Interviewer: The target is a cysteine-rich CPCC domain-containing protein from Paraglaciecola, or possibly one domain of it: MSEISGEPATLFACPCCHYRTLTSQGAYEICTVCFWEDDGASEPDDNSSPNHMSVAQGQINFAKFGACDRDMLNHVDPEGKHKYLRASH

The starting design is a 64-residue minibinder: MSEEEFLRHVARILASPEMQRLRREARDMPALVVRAGAKIGREMGFSEDFLYSLRKEILEWLSQ

Modelled complex:
Amino acid sequence: MSEISGEPATLFACPCCHYRTLTSQGAYEICTVCFWEDDGASEPDDNSSPNHMSVAQGQINFAKFGACDRDMLNHVDPEGKHKYLRASH
Amino acid sequence: MSEEEFLRHVARILASPEMQRLRREARDMPALVVRAGAKIGREMGFSEDFLYSLRKEILEWLSQ
Repeated sequence: MSEISGEPATLFACPCCHYRTLTSQGAYEICTVCFWEDDGASEPDDNSSPNHMSVAQGQINFAKFGACDRDMLNHVDPEGKHKYLRASH
Repeated sequence: MSEEEFLRHVARILASPEMQRLRREARDMPALVVRAGAKIGREMGFSEDFLYSLRKEILEWLSQ
């Protein structure tokens, strides 16, 4: 039997930009704020194969120019920072 | 199917009239479209290097 949950949706913080954009963790969901592909890498030194860089490098890139990779900059949601809460980090 | 053959199939599908009509709505959701393509490619066993190239092809299509 199916049940309808009344609980609000839980959004998880992207490990790269810390905005709560992800509906799950480690499921290869792509963050709309920074375009990070969440393969489960979460610690700064973790390498992320789909992003071709460490989490720390993605964080540096996001802080520097607004996306995890400069090649993705034109594809991030330009209003994304206004739509999502940023988790403390 | 080889990665090269797969890319040719993707290009043909994306050029179809049906996909050209959907491009406007897909443009509003680039992360979801890229994720869908990467999921299919990963299920087919393609390398992460190839999947990154596939992502760029999809994003180029969305930008036309």

Where do they meet?

Designer: Every structure and outcome here comes from computation, with nothing measured at the bench. On binder helix 3, P30, A31 and V34 cover a hydrophobic patch formed by target I30 and F35. Binder R35 hydrogen-bonds to the backbone of target A27 and Y28, while binder R42 forms a salt bridge with target E37.

On helix 4, binder R55 shares that acid, and K56 pairs with target D71. Binder E48 rests on target S49 and P50, Y52 hydrogen-bonds to target D69, and L59 lies against target F35, M72 and H75. Each mutant is compared with the incumbent, the best design so far.

Interviewer: What do R55→L and K56→Y do to the binder?

Designer: The calculation strongly disfavors them. The salt bridges to target E37 and D71 disappear, and the binder docks differently, with its Y56 against target I60. Those charges probably help position helix 4.

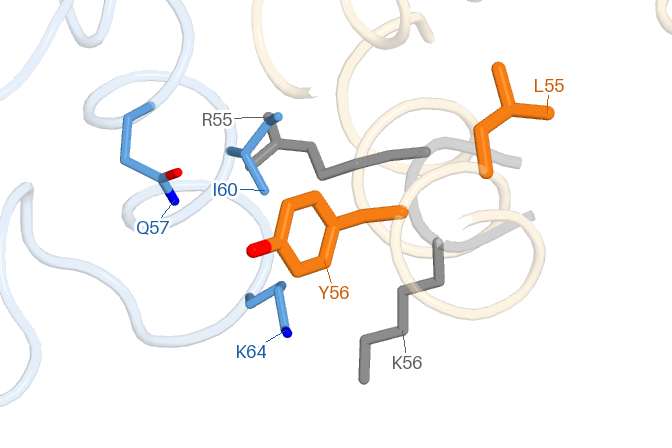
R55→L and K56→Y near target Q57, I60 and K64, with the old binder overlaid on the new pose, old side chains gray, new ones orange and target residues blue. In every panel, a dashed line is a polar contact in that particular model; the text follows the consensus of the predictions, so the two can differ.

Interviewer: And R35→K, Y52→K and R55→L?

Designer: Also strongly disfavored, with no reliable placement of the binder. Leucine cannot pair with target E37, and the lysines may be poor substitutes for arginine's branched hydrogen-bond donors and tyrosine's ring.

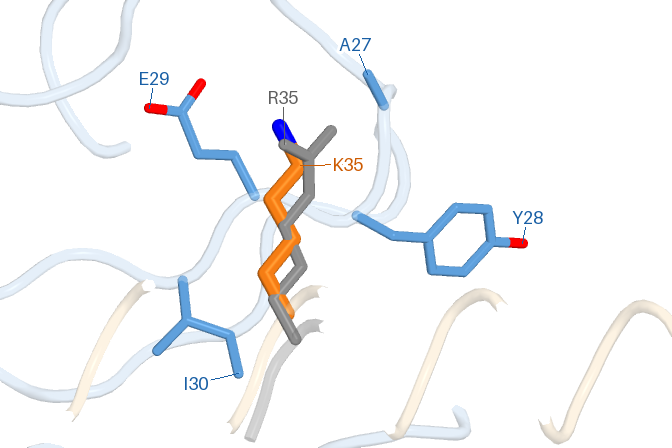
R35→K overlaid on the earlier pose, beside target A27, Y28, E29 and I30.

Interviewer: How about A31→I, V34→I and R35→M?

Designer: This mutant is heavily disfavored. Both isoleucines still cover target I30 and F35, but methionine cannot donate arginine's hydrogen bonds to the target backbone, and binder P30 leaves target F35. Extra hydrophobic bulk apparently fails to compensate.

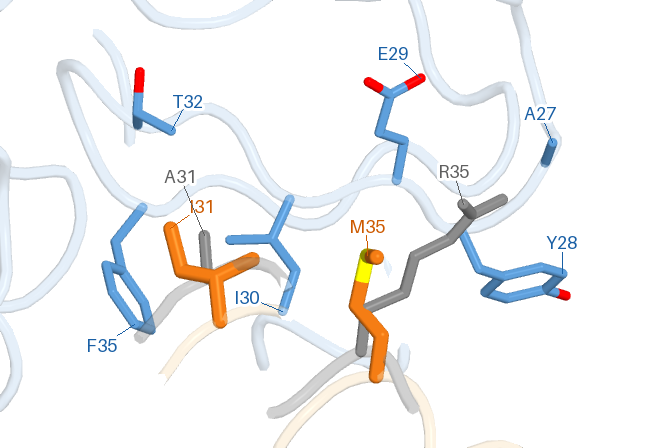
R35→M and A31→I with target A27 to I30, T32 and F35.

Interviewer: What happens with K39→R, R55→K and E57→R?

Designer: The calculation favors them, and all three enter the incumbent. Binder K55 keeps the salt bridge to target E37 and the contact with M72, and adds a hydrogen bond to the backbone of target P50. Binder P30 gains target H75, while Y52 loses target M72. The new arginines make no lasting target contact, so lysine offers the most visible explanation, though its effect isn't isolated.

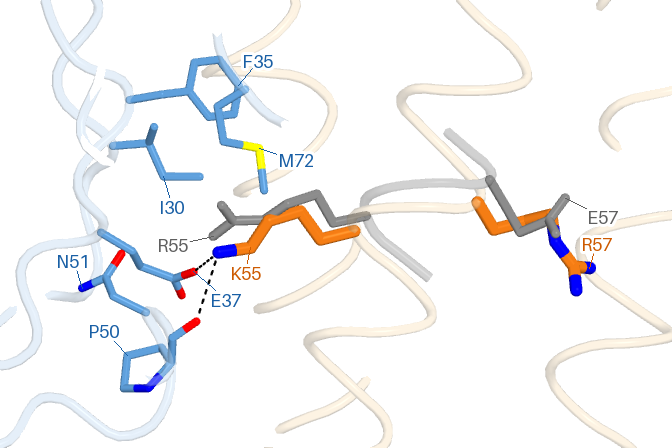
R55→K and E57→R, with target E37, P50 and M72 among the residues shown.

Interviewer: From there, R42→N and E48→Q?

Designer: They are strongly disfavored. Binder R42 lies on target Y28 and pairs with target E37, and the short, neutral asparagine does neither. Binder Q48 keeps target S49 but loses P50.

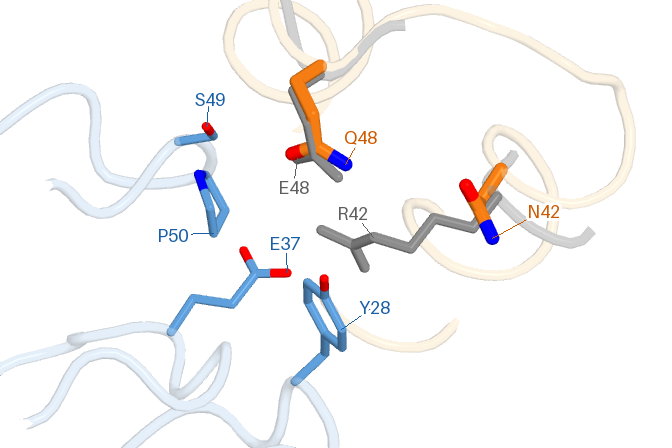
E48→Q and R42→N near target Y28, E37, S49 and P50.

Interviewer: What about E48→H, K55→Y and K56→L?

Designer: Disfavored by a wide margin, and the model cannot settle on a complex. Both lysines that pair with target E37 and D71 are gone, which plausibly leaves helix 4 unanchored.

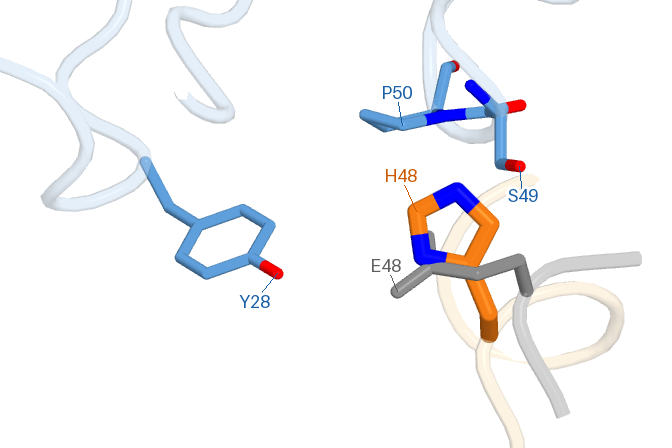
E48→H superimposed on the earlier pose, near target Y28, S49 and P50.

Interviewer: Suppose the replacements are V34→L, R42→L and Y52→T.

Designer: The calculation strongly disfavors that set and gives no dependable pose. Binder L42 has no charge for target E37, threonine lacks tyrosine's reach toward target D69, and binder L34 may crowd the hydrophobic patch. Their effects can't be separated.

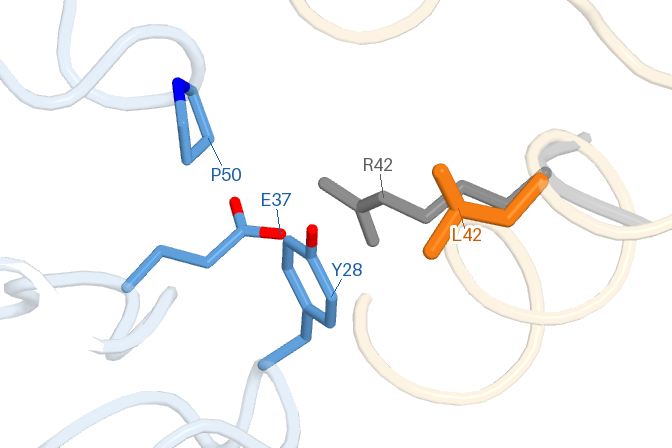
R42→L placed on the earlier pose, with target Y28, E37 and P50.

Interviewer: And K55→H with L59→A?

Designer: Heavily disfavored, with the docking again uncertain. Histidine is shorter than lysine and mostly neutral, so it probably serves target E37 poorly. Alanine removes most of the side chain that meets target F35, M72 and H75.

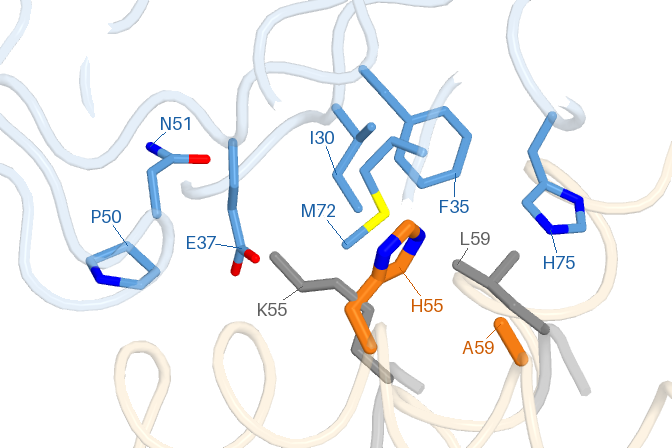
K55→H and L59→A overlaid on the earlier pose, near target F35, E37, M72 and H75.

Interviewer: How do A38→R and R42→F fare?

Designer: The calculation is about indifferent, so the incumbent stays. Binder F42 makes no stable target contact, but R38, a helical turn away, takes over both target Y28 and the salt bridge to E37. This suggests that the arginine can come from either position. Meanwhile, binder E48 loses its packing and Y52 its hydrogen bond to target D69.

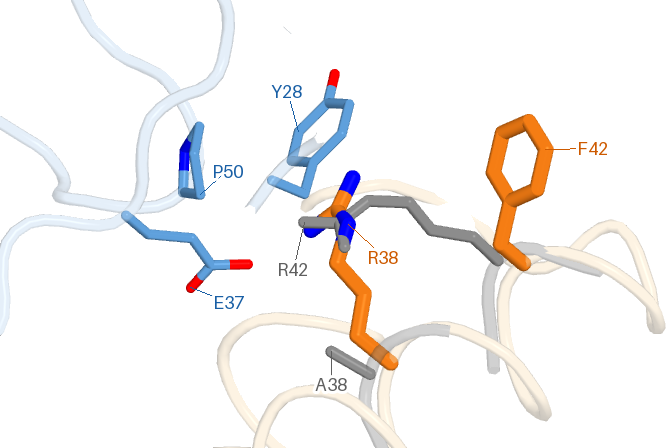
A38→R and R42→F beside target Y28, E37 and P50.

Interviewer: What of D49→Y and K55→R?

Designer: That pair is strongly disfavored and yields no trustworthy pose. Binder D49 only grazes target H52, and a bulky ring may not fit there. Since the starting design docks with R55, I suspect the tyrosine, although losing lysine's bond to target P50 could contribute.

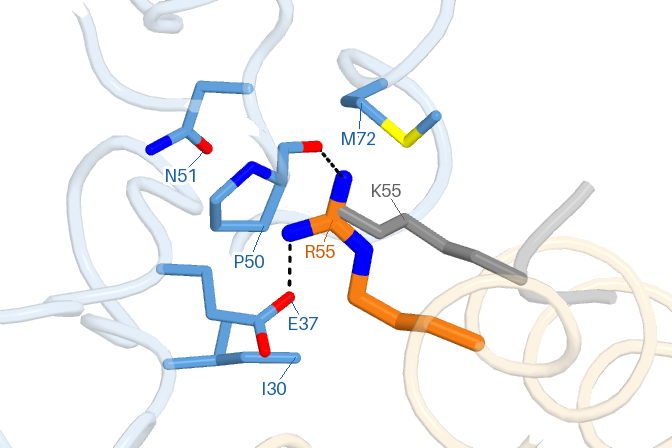
K55→R with target I30, E37, P50, N51 and M72.

Interviewer: And R35→Y with Y52→Q?

Designer: Strongly disfavored. Binder Y35 still lies along target Y28, E29 and I30, but without the backbone hydrogen bonds. Binder Q52 bonds to target H52 in place of D69, and K55 loses target M72. Keeping the packing at position 35 seems insufficient when these links change.

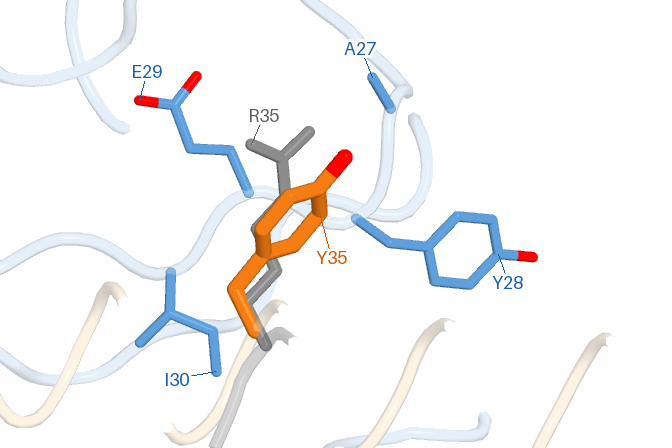
R35→Y alongside target A27, Y28, E29 and I30.

Interviewer: What about R42→F with L59→T?

Designer: The calculation heavily disfavors it and cannot place the binder with confidence. This time F42 has no R38 to cover for it at target E37. The small, polar threonine probably also suits target F35 less than leucine does.

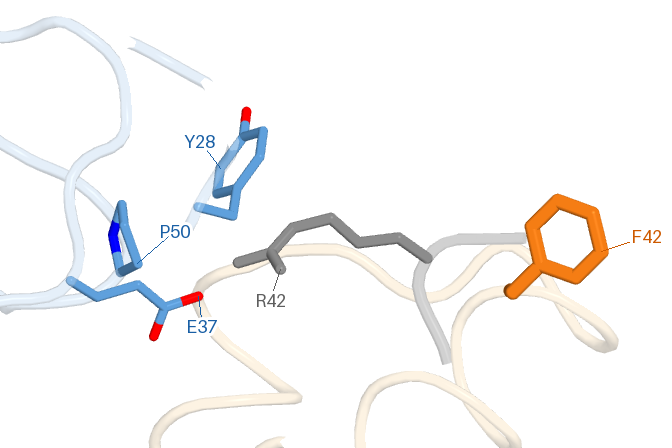
R42→F superimposed on the earlier pose, near target Y28, E37 and P50.

Interviewer: How about R35→G and K56→L?

Designer: They are disfavored. Glycine gives up the bonds to the target backbone, and leucine trades the salt bridge with target D71 for contact with M72. New contacts may soften the loss: binder D28 and A31 reach target T32, and binder Y52 bonds to target D71.

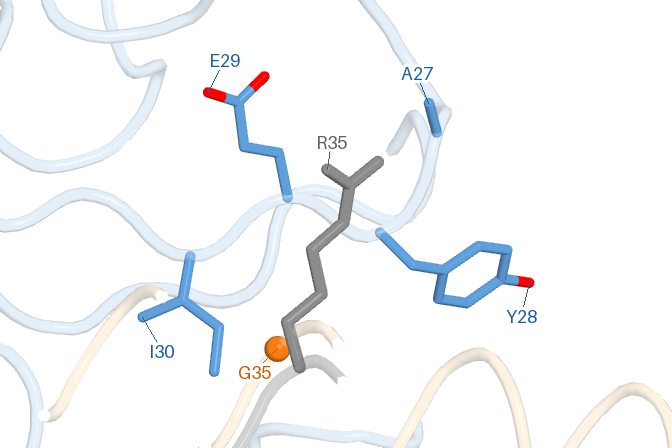
R35→G beside target A27, Y28, E29 and I30.

Interviewer: And P30→V with R35→A?

Designer: The calculation disfavors this mutant too. Proline sits against target F35 and H75, whereas valine only brushes F35. Alanine retains target I30 but has nothing to offer the backbone of target A27 and Y28.

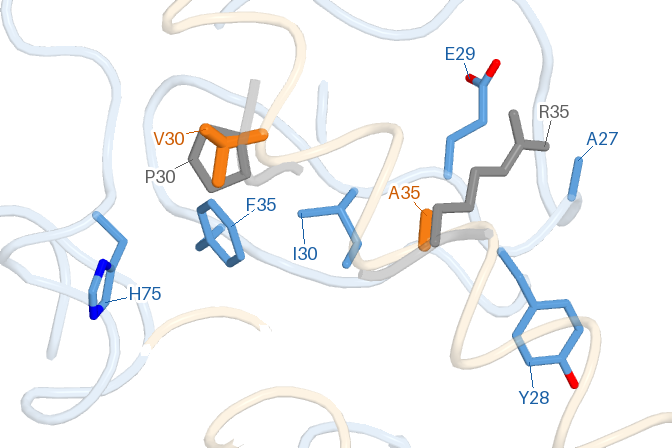
R35→A and P30→V with target A27 to I30, F35 and H75.

Interviewer: What do K56→R and S63→L give?

Designer: A strongly disfavored mutant. Arginine keeps the charge yet loses the salt bridge to target D71, so geometry seems to matter as well. Binder L63 gains packing against target H75, but P30 comes away from target F35 and H75.

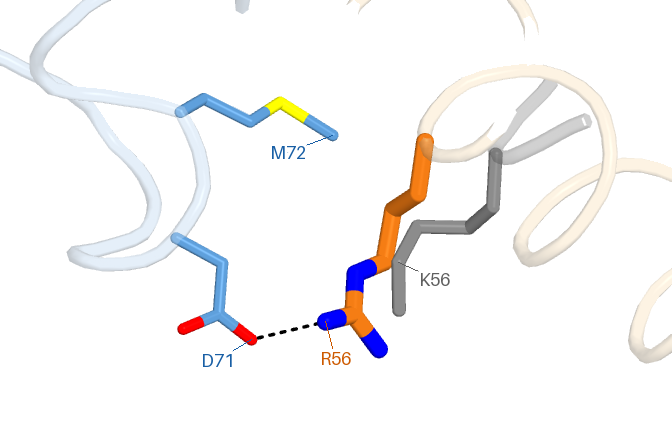
K56→R near target D71 and M72.

Interviewer: What about E48→Y and S63→E?

Designer: They are favored, and both join the incumbent. Binder Y48 keeps the contacts with target S49 and P50, hydrogen-bonds to target Y28, and makes a backbone hydrogen bond with target H52. Binder E63 lies against target H75 and hydrogen-bonds to it, where serine hardly reaches. Binder L59 loses target M72, but the gains plausibly secure both ends of helix 4. Neither replacement can take sole credit.

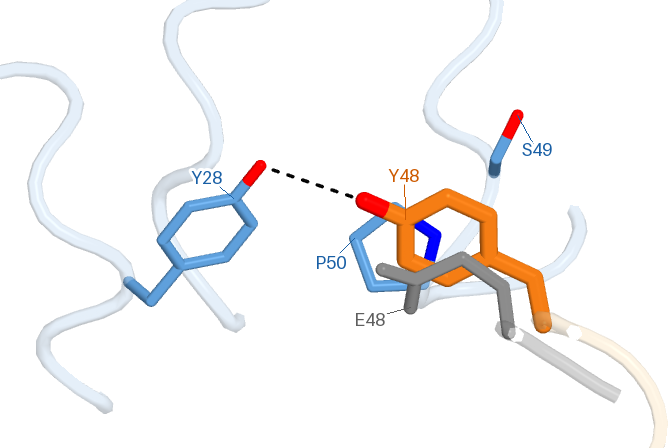
E48→Y with target Y28, S49 and P50.

Interviewer: Then A31→E, V34→A and K55→P?

Designer: The calculation strongly disfavors them, and no clear pose emerges. Glutamate brings charge to the hydrophobic patch, alanine covers less of it, and proline removes a partner for target E37 while probably distorting helix 4.

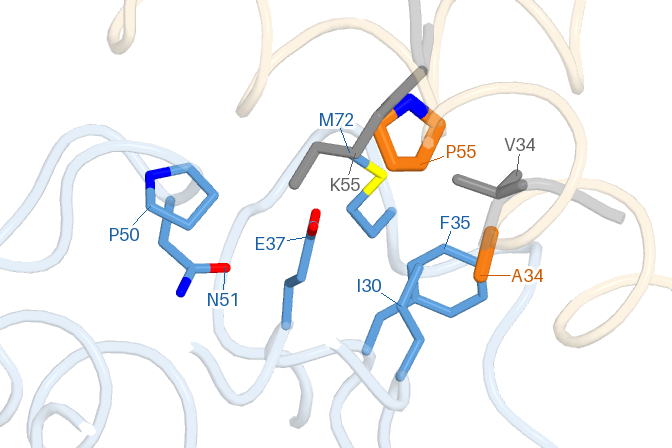
K55→P and V34→A overlaid on the earlier pose, near target I30, F35, E37 and P50.

Interviewer: And Y48→R with K55→H?

Designer: Disfavored by a large margin, with no credible docking. Arginine replaces the ring that lies on target S49 and P50, and histidine is unlikely to reproduce lysine's links to target E37 and P50.

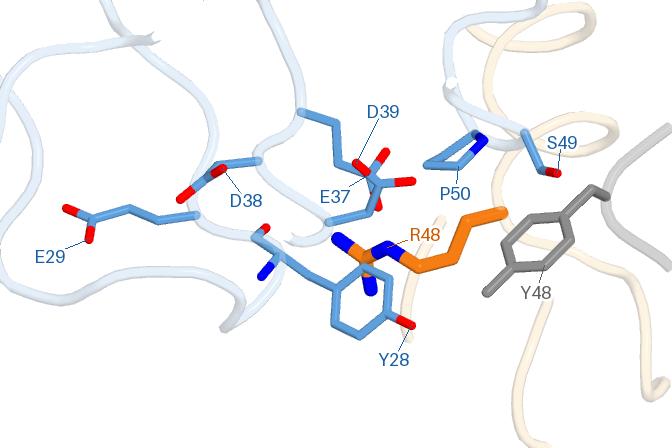
Y48→R placed on the earlier pose, with target residues including Y28, E37, S49 and P50.

Interviewer: How do S53→E and E60→R fare?

Designer: The calculation favors them, making this mutant the incumbent. Neither binder position touches the target consistently before or after, so their contacts don't explain the gain. A change in helix stability or charge distribution is only a guess.

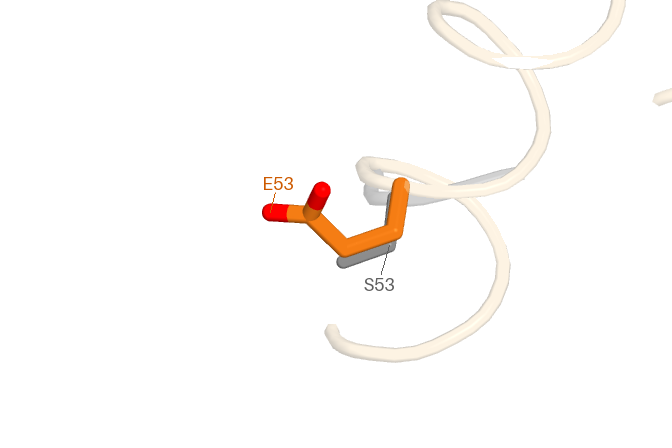
S53→E, with no target residue near enough to show.

Interviewer: Which design comes out best overall?

Designer: That one, which carries K39→R, E48→Y, S53→E, R55→K, E57→R, E60→R and S63→E. It is strongly favored over the start, and its interface is predicted with confidence. In it, binder D49 also hydrogen-bonds to target H52, and binder Y52 touches target N51.

Its sequence is: MSEEEFLRHVARILASPEMQRLRREARDMPALVVRAGARIGREMGFSYDFLYELKKRILRWLEQ

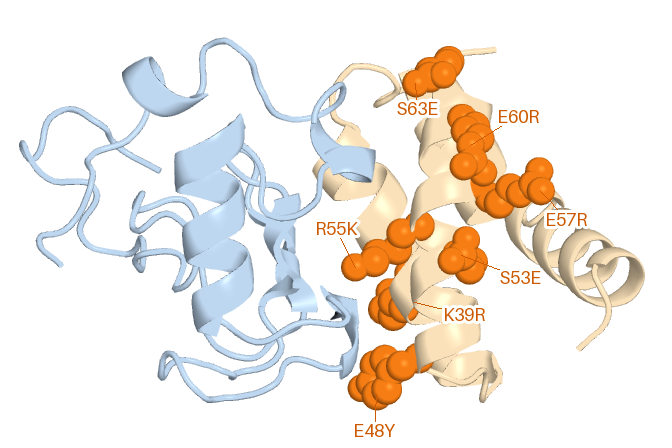
The final complex, with the target pale blue, the binder pale orange and side chains that differ from the start as orange spheres.

Interviewer: So what does this target want from a binder?

Designer: The predictions favor a nonpolar center, with binder P30, A31, V34 and L59 over target I30 and F35, and well-placed positive charges around it. Binder R35 bonds to the target backbone, and every mutant replacing it is disfavored, though always alongside other replacements. Target E37 is served by binder K55 and an arginine at 42, or apparently at 38, while target D71 is served by binder K56.

At the edges, they favor side chains that both pack and hydrogen-bond: binder Y48 by target Y28 and P50, binder Y52 by target H52 and D69, and binder E63 at target H75. They argue against swapping the salt bridges for hydrophobic bulk, shrinking or charging the nonpolar center, putting proline inside helix 4, and assuming that lysine and arginine are interchangeable.